# Antibody mutations against a bacterial DUF1801 protein

An arginine projects from a helix in the middle of this site on a bacterial DUF1801 domain-containing protein, within reach of both chains of the starting antibody Fv. Every structure here was predicted, and every verdict on binding was computed from those models rather than measured.

Target: MSPAPQPHIPEVEAWFATTGDREPDLRAVDALIREHAPHLRPAMSGDMIGYGLIDYRPRSAKETRQLPILSLANQKRHMSLYACAVIDGEYVAELYADRLGSVSCGKSCIRFTRADRLDQAGLAEMLATIDERYARGDTLYG

Starting Fv: VH: DVQLQESGPGLVKPSQSLSLTCTVTGYSITDALFLNWIRQFPGNKLEWMGYIGNQGYTQYNPSLKSRISITRDTSKNQFFLQLNSVTTEDTATYYCAIMRRRFDYWGQGTLVTVSA VL: DIVLTQSPTIMSVSPGEKVTLTCSASSSVDSNNFYWYQQKPGSSPKVWIYSASKLASGVPARFSGSGSGTSYSLTISSMEAEDAASYFCLQTSLDGWTFGGGTKLELK

Co-folded model of the target and the binder:
């Protein structure tokens, strides 16, 4: 068995405490994100864990905002991994949709009911791809 | 311009291994998400053989999984096919391809004949 | 393995006619994982339609795709000489990617 991952900051740990029966699944996905996308630092982003904050200025906004490249959410009917990364004009989650397992994929949203429905190898490859491009300074938001 | 070029022996004897190289120019294979090998048999049937991802992960056609290997060399911008224990049924035109949803890049194909 | 069946093997069509090519799957395929490829003699295949209904880069607007589950089609609203080619369907899945056997579309 692998050693347990290091604890998150208190705000993220408190978020996990609110997730009930889904905590093991959410922690499993979080562990994969931390393992395969280590440059995407975690922090709370609203009601979600955000990974890899980037500066973003919406066309209608006067100010730059910080938005996460990945977000892990606990929602009413499912859990979600949001991947806002774009490569060559396509969302990475759509490019990897064939490799992610028995899950529902939208443009930037991977919906799952249990962590074991995700294909760990496909997810790991997607995460590592995003992390590598982030670390080398690529523009990842669209 | 992006170009892919297959190279390797055009004739292989049964029971030996088929080895092909795909050389890519105009595009870094470290940027390509899915590096594929596809073959086309006499009679035009296409078969996806497998791919290697830009992080080195592979997926293979289950019918070939016991005898196929796809590898890459990023320093040479090349990726490779090895198919072991070939028979005359492996005679086909072999393509390398970078496959994306909205577009793809394919080599011109190379005929490999398996014959005694 | 999901088997994709395309019939007929050859179809001859006059210029200006509407063309419909069909592909049926032995079990349900997610339409996001369904593709059409075009191949002309002497050339490698090219992606033509992705996600069942979306046109690949550079594909003329006279082409369209539709379908879900086990039944998919590619339609050409008005046949042109340059459309004469072989067309293959493809499904992608974790269990393996499979192509259909192809339909050769000829100009009368």

Numbering is sequential along each chain. The arginine, target R99, shared its helix with L95 and D98, flanked by a loop carrying D88 and E90 and a helix carrying E125, T129 and R133. Each design was made from, and compared with, the best design so far.

## Heavy-chain R100Y and R101N

Together, R100Y and R101N in CDR-H3 were predicted to diminish binding sharply. Both arginines had rested against target L95, and R100 had also hydrogen-bonded to the I87 backbone and formed a salt bridge with D88, which tyrosine cannot do. The variant could not be placed reliably, and the starting design was retained.

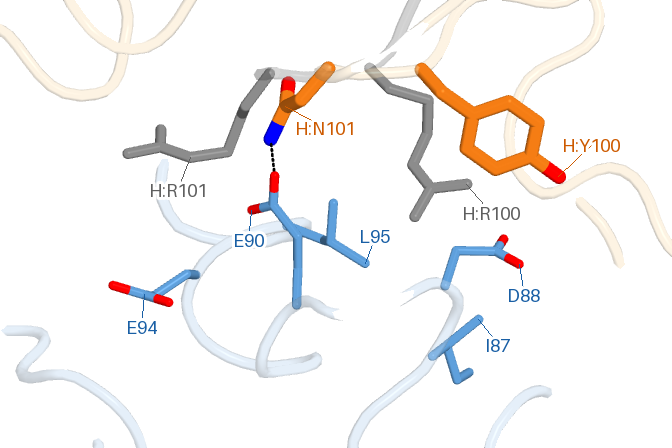
Heavy-chain R100Y and R101N near target I87, D88, E90 and L95, with old side chains gray, new ones orange and target residues blue. Here and below, any dashes link polar atoms that lie close in one sampled model; some don't hold up in repeat predictions, and the text doesn't count them.

## Heavy-chain R101N and light-chain W97Y

Pairing R101N with W97Y in CDR-L3 was predicted to boost binding. N101 stayed against target L95 and added a backbone hydrogen bond to E90, although heavy-chain R102 lost its salt bridge there. Light-chain W97 had only grazed target D98, whereas tyrosine hydrogen-bonded to R99. Either new bond may have helped, and both mutations were carried forward.

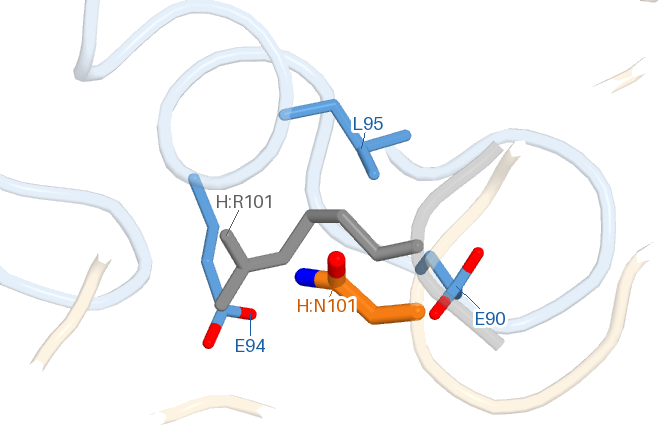
Heavy-chain R101N beside target E90, E94 and L95.

## Heavy-chain Y57F and R100Y

Y57F in CDR-H2 with R100Y in CDR-H3 gave a large predicted loss. Y57 had lain against target A121 and E125, while R100 now paired with E90. No dependable model of the complex emerged, and the pair was dropped. R100Y had featured in both losses, suggesting that the acidic loop favored arginine.

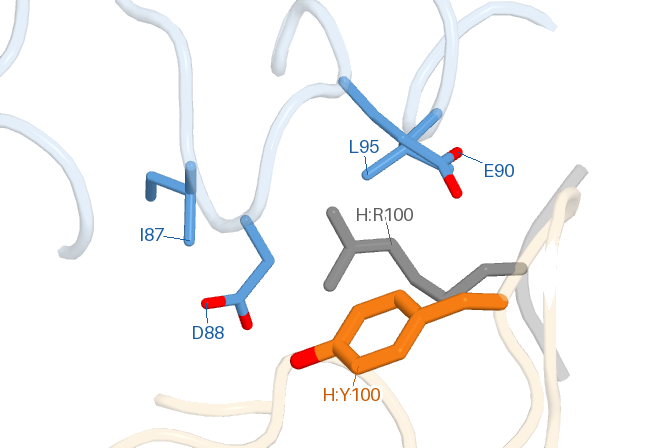
Heavy-chain R100Y among target I87, D88, E90 and L95.

## Heavy-chain F103Y and light-chain T92N

F103Y in CDR-H3 with T92N in CDR-L3 was computed to be strongly unfavorable. Heavy-chain F103 had leaned on target D88, and light-chain T92 on D98. Both replacements were modestly larger and more polar, but the variant's placement was too uncertain to reveal a cause. Neither was kept.

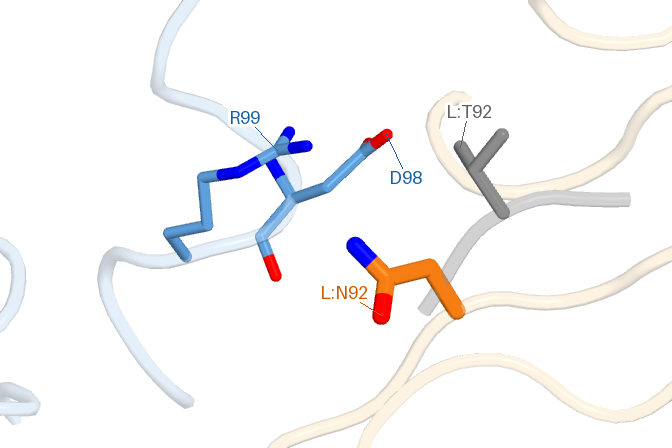
Light-chain T92N near target D98 and R99.

## Light-chain S93N and Y97E

With S93N and Y97E in CDR-L3, the Fv was expected to be a much weaker binder. S93 had only brushed target D98, and Y97 had hydrogen-bonded to R99. Glutamate may have been repelled by D98, though no trustworthy pose was available to check this. The pair was discarded.

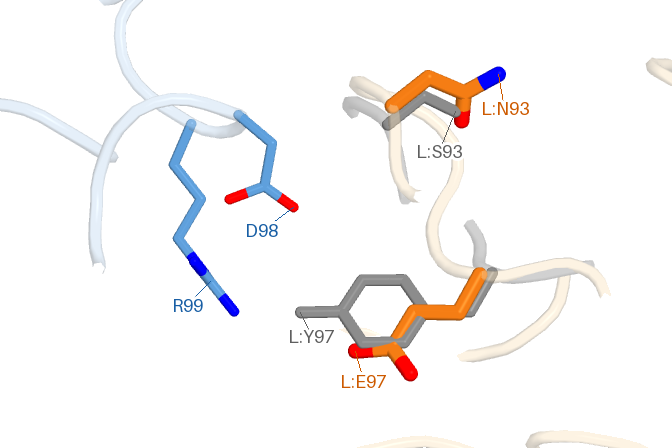
Light-chain S93N and Y97E, laid onto the earlier design's pose, near target D98 and R99.

## Heavy-chain Y57F and light-chain T92R

Y57F in CDR-H2 with T92R in CDR-L3 produced a predicted gain. F57 kept the tyrosine's contacts with target A121 and E125 and added A124, a plausible fit for a nonpolar ring among alanines. Light-chain R92 lay against target D98 as threonine had, bringing a complementary charge but no modelled salt bridge. Both entered the best design so far, which also pointed to R100Y as the likelier cause of the earlier loss with Y57F.

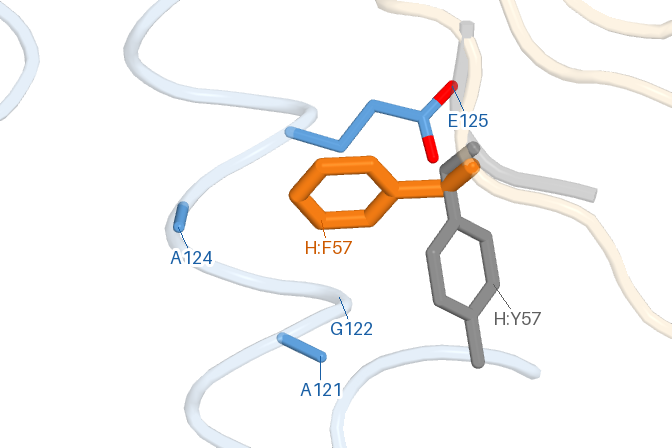
Heavy-chain Y57F against target A121, G122, A124 and E125.

## Heavy-chain F57L and N101Y

F57L in CDR-H2 and N101Y in CDR-H3 were predicted to diminish binding greatly. Leucine offered less flat surface to target A121, A124 and E125, while tyrosine added bulk where N101 had met E90 and L95. Either might have disturbed the fit, but the model was unreliable. Both were set aside.

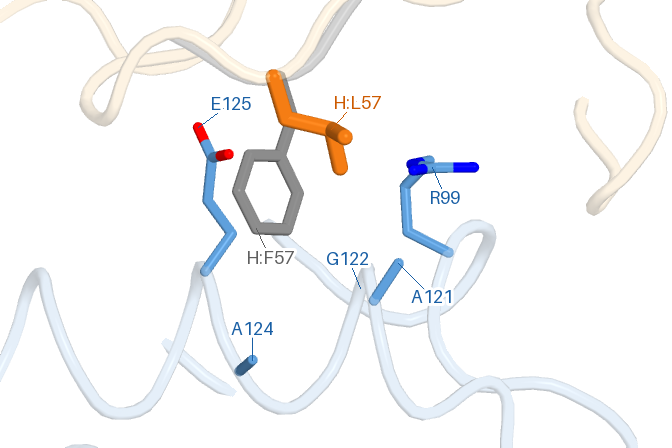
Heavy-chain F57L near target R99, A121, A124 and E125.

## Heavy-chain Y27N and R100N

A large predicted loss followed Y27N in CDR-H1 and R100N in CDR-H3. Y27 had touched and hydrogen-bonded to target D88, but N27 made no lasting contact. N100 merely grazed D88, giving up arginine's hold on I87, E90 and L95. The short amides apparently could not reach far enough, and neither was adopted.

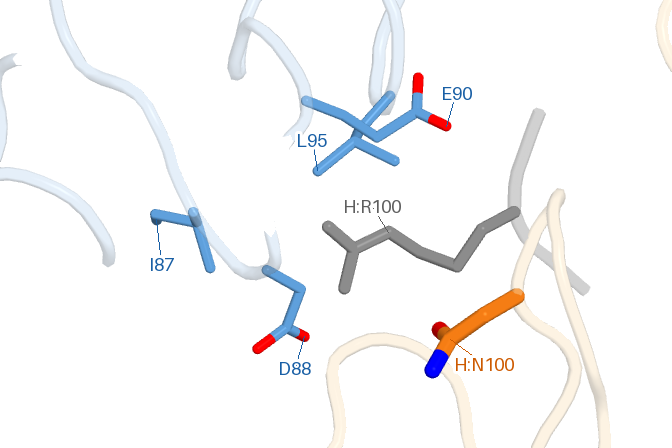
Heavy-chain R100N near target I87, D88, E90 and L95.

## Heavy-chain Y27K and D31E

Y27K and D31E, both in CDR-H1, were computed to be unfavorable. E31 preserved the salt bridges to target R133 and R136, but K27 scarcely reached D88 despite its opposite charge. Heavy-chain L33 and N101 also slipped off target L95. These weakened contacts may explain the result, and the pair was left behind.

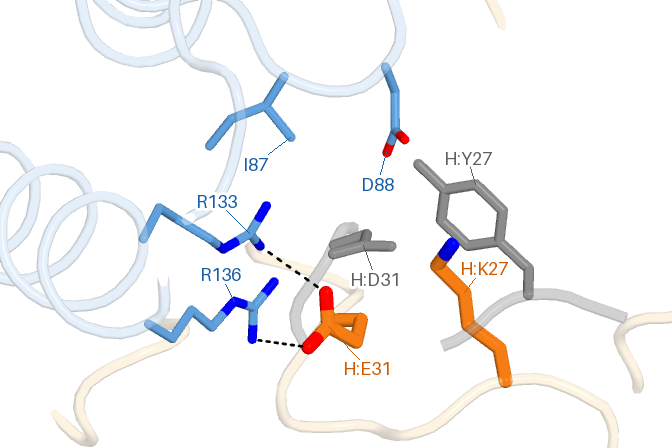
Heavy-chain Y27K and D31E near target D88, R133 and R136.

## Heavy-chain Q59Y

Q59Y alone, in CDR-H2, was predicted to boost binding. Glutamine no longer had a consistent partner, whereas the longer tyrosine hydrogen-bonded to target E125. This gain belonged to a single mutation and probably reflected its extra reach. Y59 joined the best design so far.

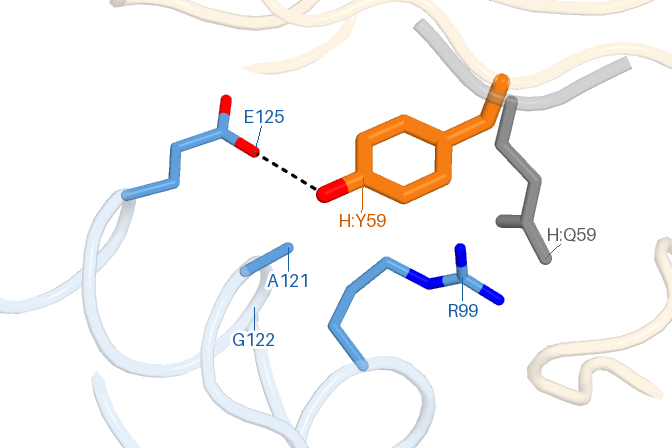
Heavy-chain Q59Y near target R99, A121 and E125.

## Heavy-chain Y59F and light-chain R92S

Y59F in CDR-H2 with R92S in CDR-L3 was expected to make a far weaker binder. Without its hydroxyl, heavy-chain F59 lost the bond to target E125 and found no other partner. Light-chain S92 gained a hydrogen bond to target D98 but gave up the positive charge. Hydroxyl or charge could have mattered, and both original residues stayed.

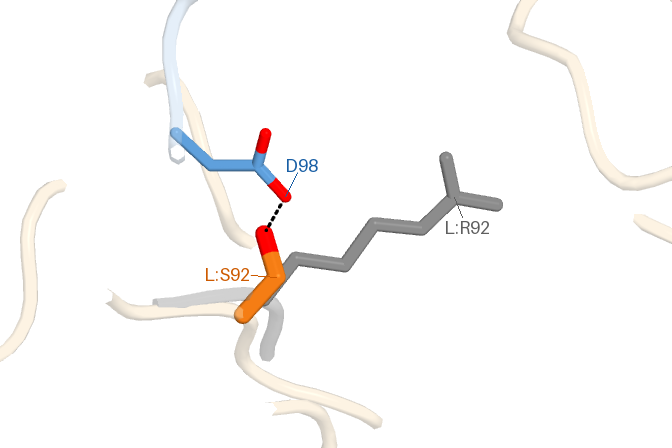
Light-chain R92S beside target D98.

## Heavy-chain N54G and Q55P

N54G and Q55P in CDR-H2 were computed to be favorable. The backbone hydrogen bond at position 54 moved from target E125 to T129. P55 gave up glutamine's hydrogen bond to E132 and instead nestled against A128 and E132, while heavy-chain Y51 gained a hydrogen bond to E125. Glycine and proline may together have shaped the loop to this helix. Both were carried forward.

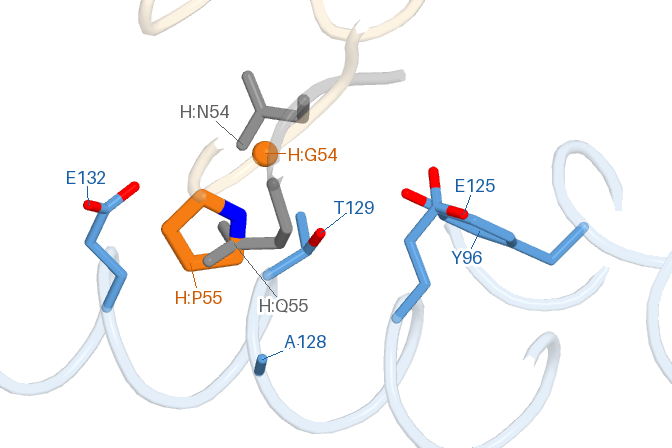
Heavy-chain N54G and Q55P along target E125, A128, T129 and E132.

## Heavy-chain Y27R and light-chain Y97G

Y27R in CDR-H1 with Y97G in CDR-L3 left predicted binding essentially unchanged. Heavy-chain R27 replaced tyrosine's hydrogen bond to target D88 with a salt bridge, but approached the similarly charged R133, to which heavy-chain D31 lost its salt bridge. Light-chain Y97 had by now only skimmed target D98, so glycine removed little contact. The effects may have cancelled, and neither mutation was kept.

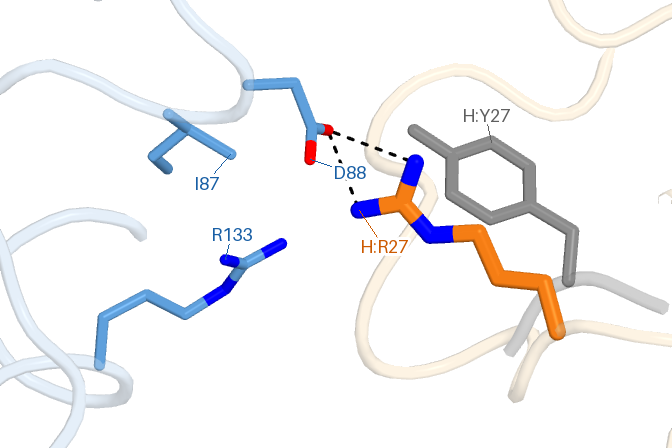
Heavy-chain Y27R near target I87, D88 and R133.

## Heavy-chain F57S and F103V

F57S in CDR-H2 and F103V in CDR-H3 brought a predicted loss. Serine hydrogen-bonded to target E125 but surrendered the ring's coverage of A124, E125 and A128. Valine lost the faint contacts of F103 with D88 and E90. The new bond seemed a poor trade for the lost surface, and both phenylalanines remained.

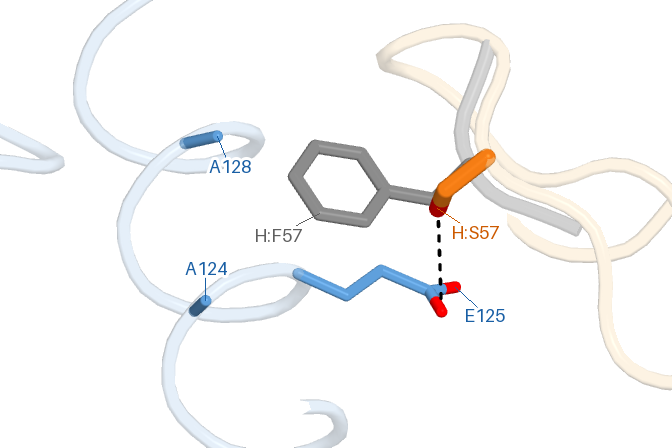
Heavy-chain F57S beside target A124, E125 and A128.

## Heavy-chain Y27F and light-chain S93Y

Y27F in CDR-H1 with S93Y in CDR-L3 was predicted to diminish binding severely. Heavy-chain F27 lost the hydrogen bond to target D88 and nearly all contact with it. Light-chain Y93, unlike serine, reached target G101 and hydrogen-bonded to S102. The missing hydroxyl may have contributed, but the contacts did not explain so large a loss. The pair was dropped.

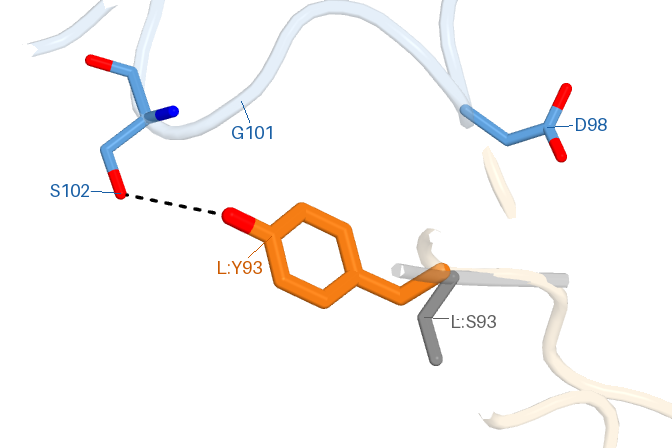
Light-chain S93Y near target D98, G101 and S102.

## Light-chain R92G and L94E

The design with R92G and L94E in CDR-L3 was expected to be a weaker binder. Glycine kept little of arginine's contact with target D98. L94 had sat against R99 and D119, whereas glutamate lost that fit and put a negative charge near D119. Both probably suited this acidic patch poorly, and neither was retained.

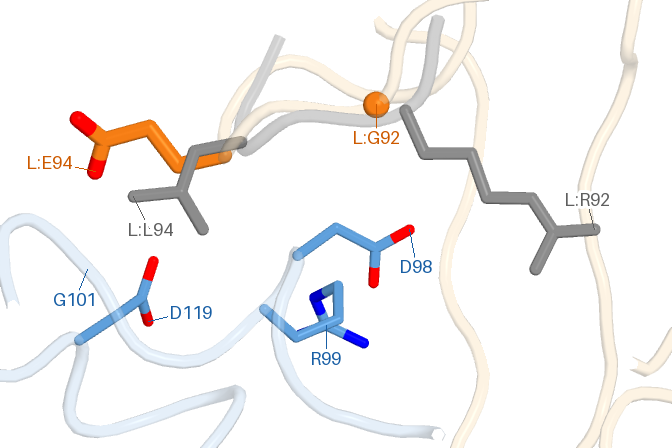
Light-chain R92G and L94E near target D98, R99 and D119.

## Heavy-chain P55R and light-chain S93K

P55R in CDR-H2 with S93K in CDR-L3 was computed to be highly unfavorable. Heavy-chain R55 still touched target A128 but left E132, and light-chain K93 only brushed D98, as serine had. Neither new charge formed a salt bridge, and removing proline may have loosened CDR-H2. Both were rejected.

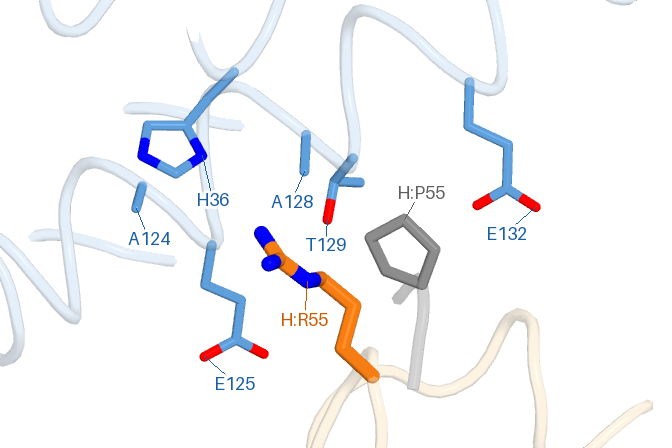
Heavy-chain P55R near target E125, A128, T129 and E132.

## The resulting design

The best design overall carried heavy-chain N54G, Q55P, Y57F, Q59Y and R101N with light-chain T92R and W97Y. It was expected to be a much stronger binder than the start, and its interface was modelled with confidence.

Final Fv: VH: DVQLQESGPGLVKPSQSLSLTCTVTGYSITDALFLNWIRQFPGNKLEWMGYIGGPGFTYYNPSLKSRISITRDTSKNQFFLQLNSVTTEDTATYYCAIMRNRFDYWGQGTLVTVSA VL: DIVLTQSPTIMSVSPGEKVTLTCSASSSVDSNNFYWYQQKPGSSPKVWIYSASKLASGVPARFSGSGSGTSYSLTISSMEAEDAASYFCLQRSLDGYTFGGGTKLELK

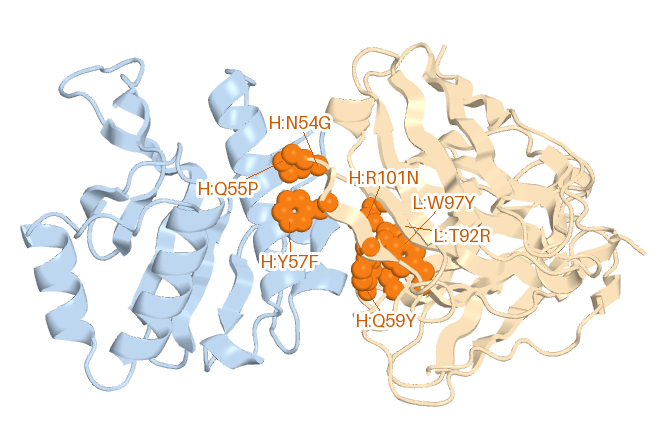
The final complex, with the target pale blue, the binder pale orange and side chains that differ from the start as orange spheres.

## What this target wants from a binder

At the target's I87–E90 loop, the predictions favored arginine at heavy-chain 100 and asparagine at 101, both also touching L95. Heavy-chain 27 did best with a side chain that bonded to target D88, either tyrosine or, in one pairing, arginine. Heavy-chain D31 supplied the acid for target R133 and R136, and F34 covered L95 and Y96.

Along the target's A124–E132 stretch, the models favored heavy-chain G54 and P55, a ring at 57 and tyrosine at 59. Y59 lay against target R99 in the final model, while Y51 hydrogen-bonded to R99 and E125. On the light chain, they favored R92 against target D98 and a nonpolar L94 against R99 and D119.

The predictions argued against replacing heavy-chain R100, shrinking F57, removing the hydroxyls of Y27 or Y59, enlarging light-chain S93, or putting acids in CDR-L3 near target D98 and D119. These cautions all rest on paired mutations, so the share of any single change remains an inference.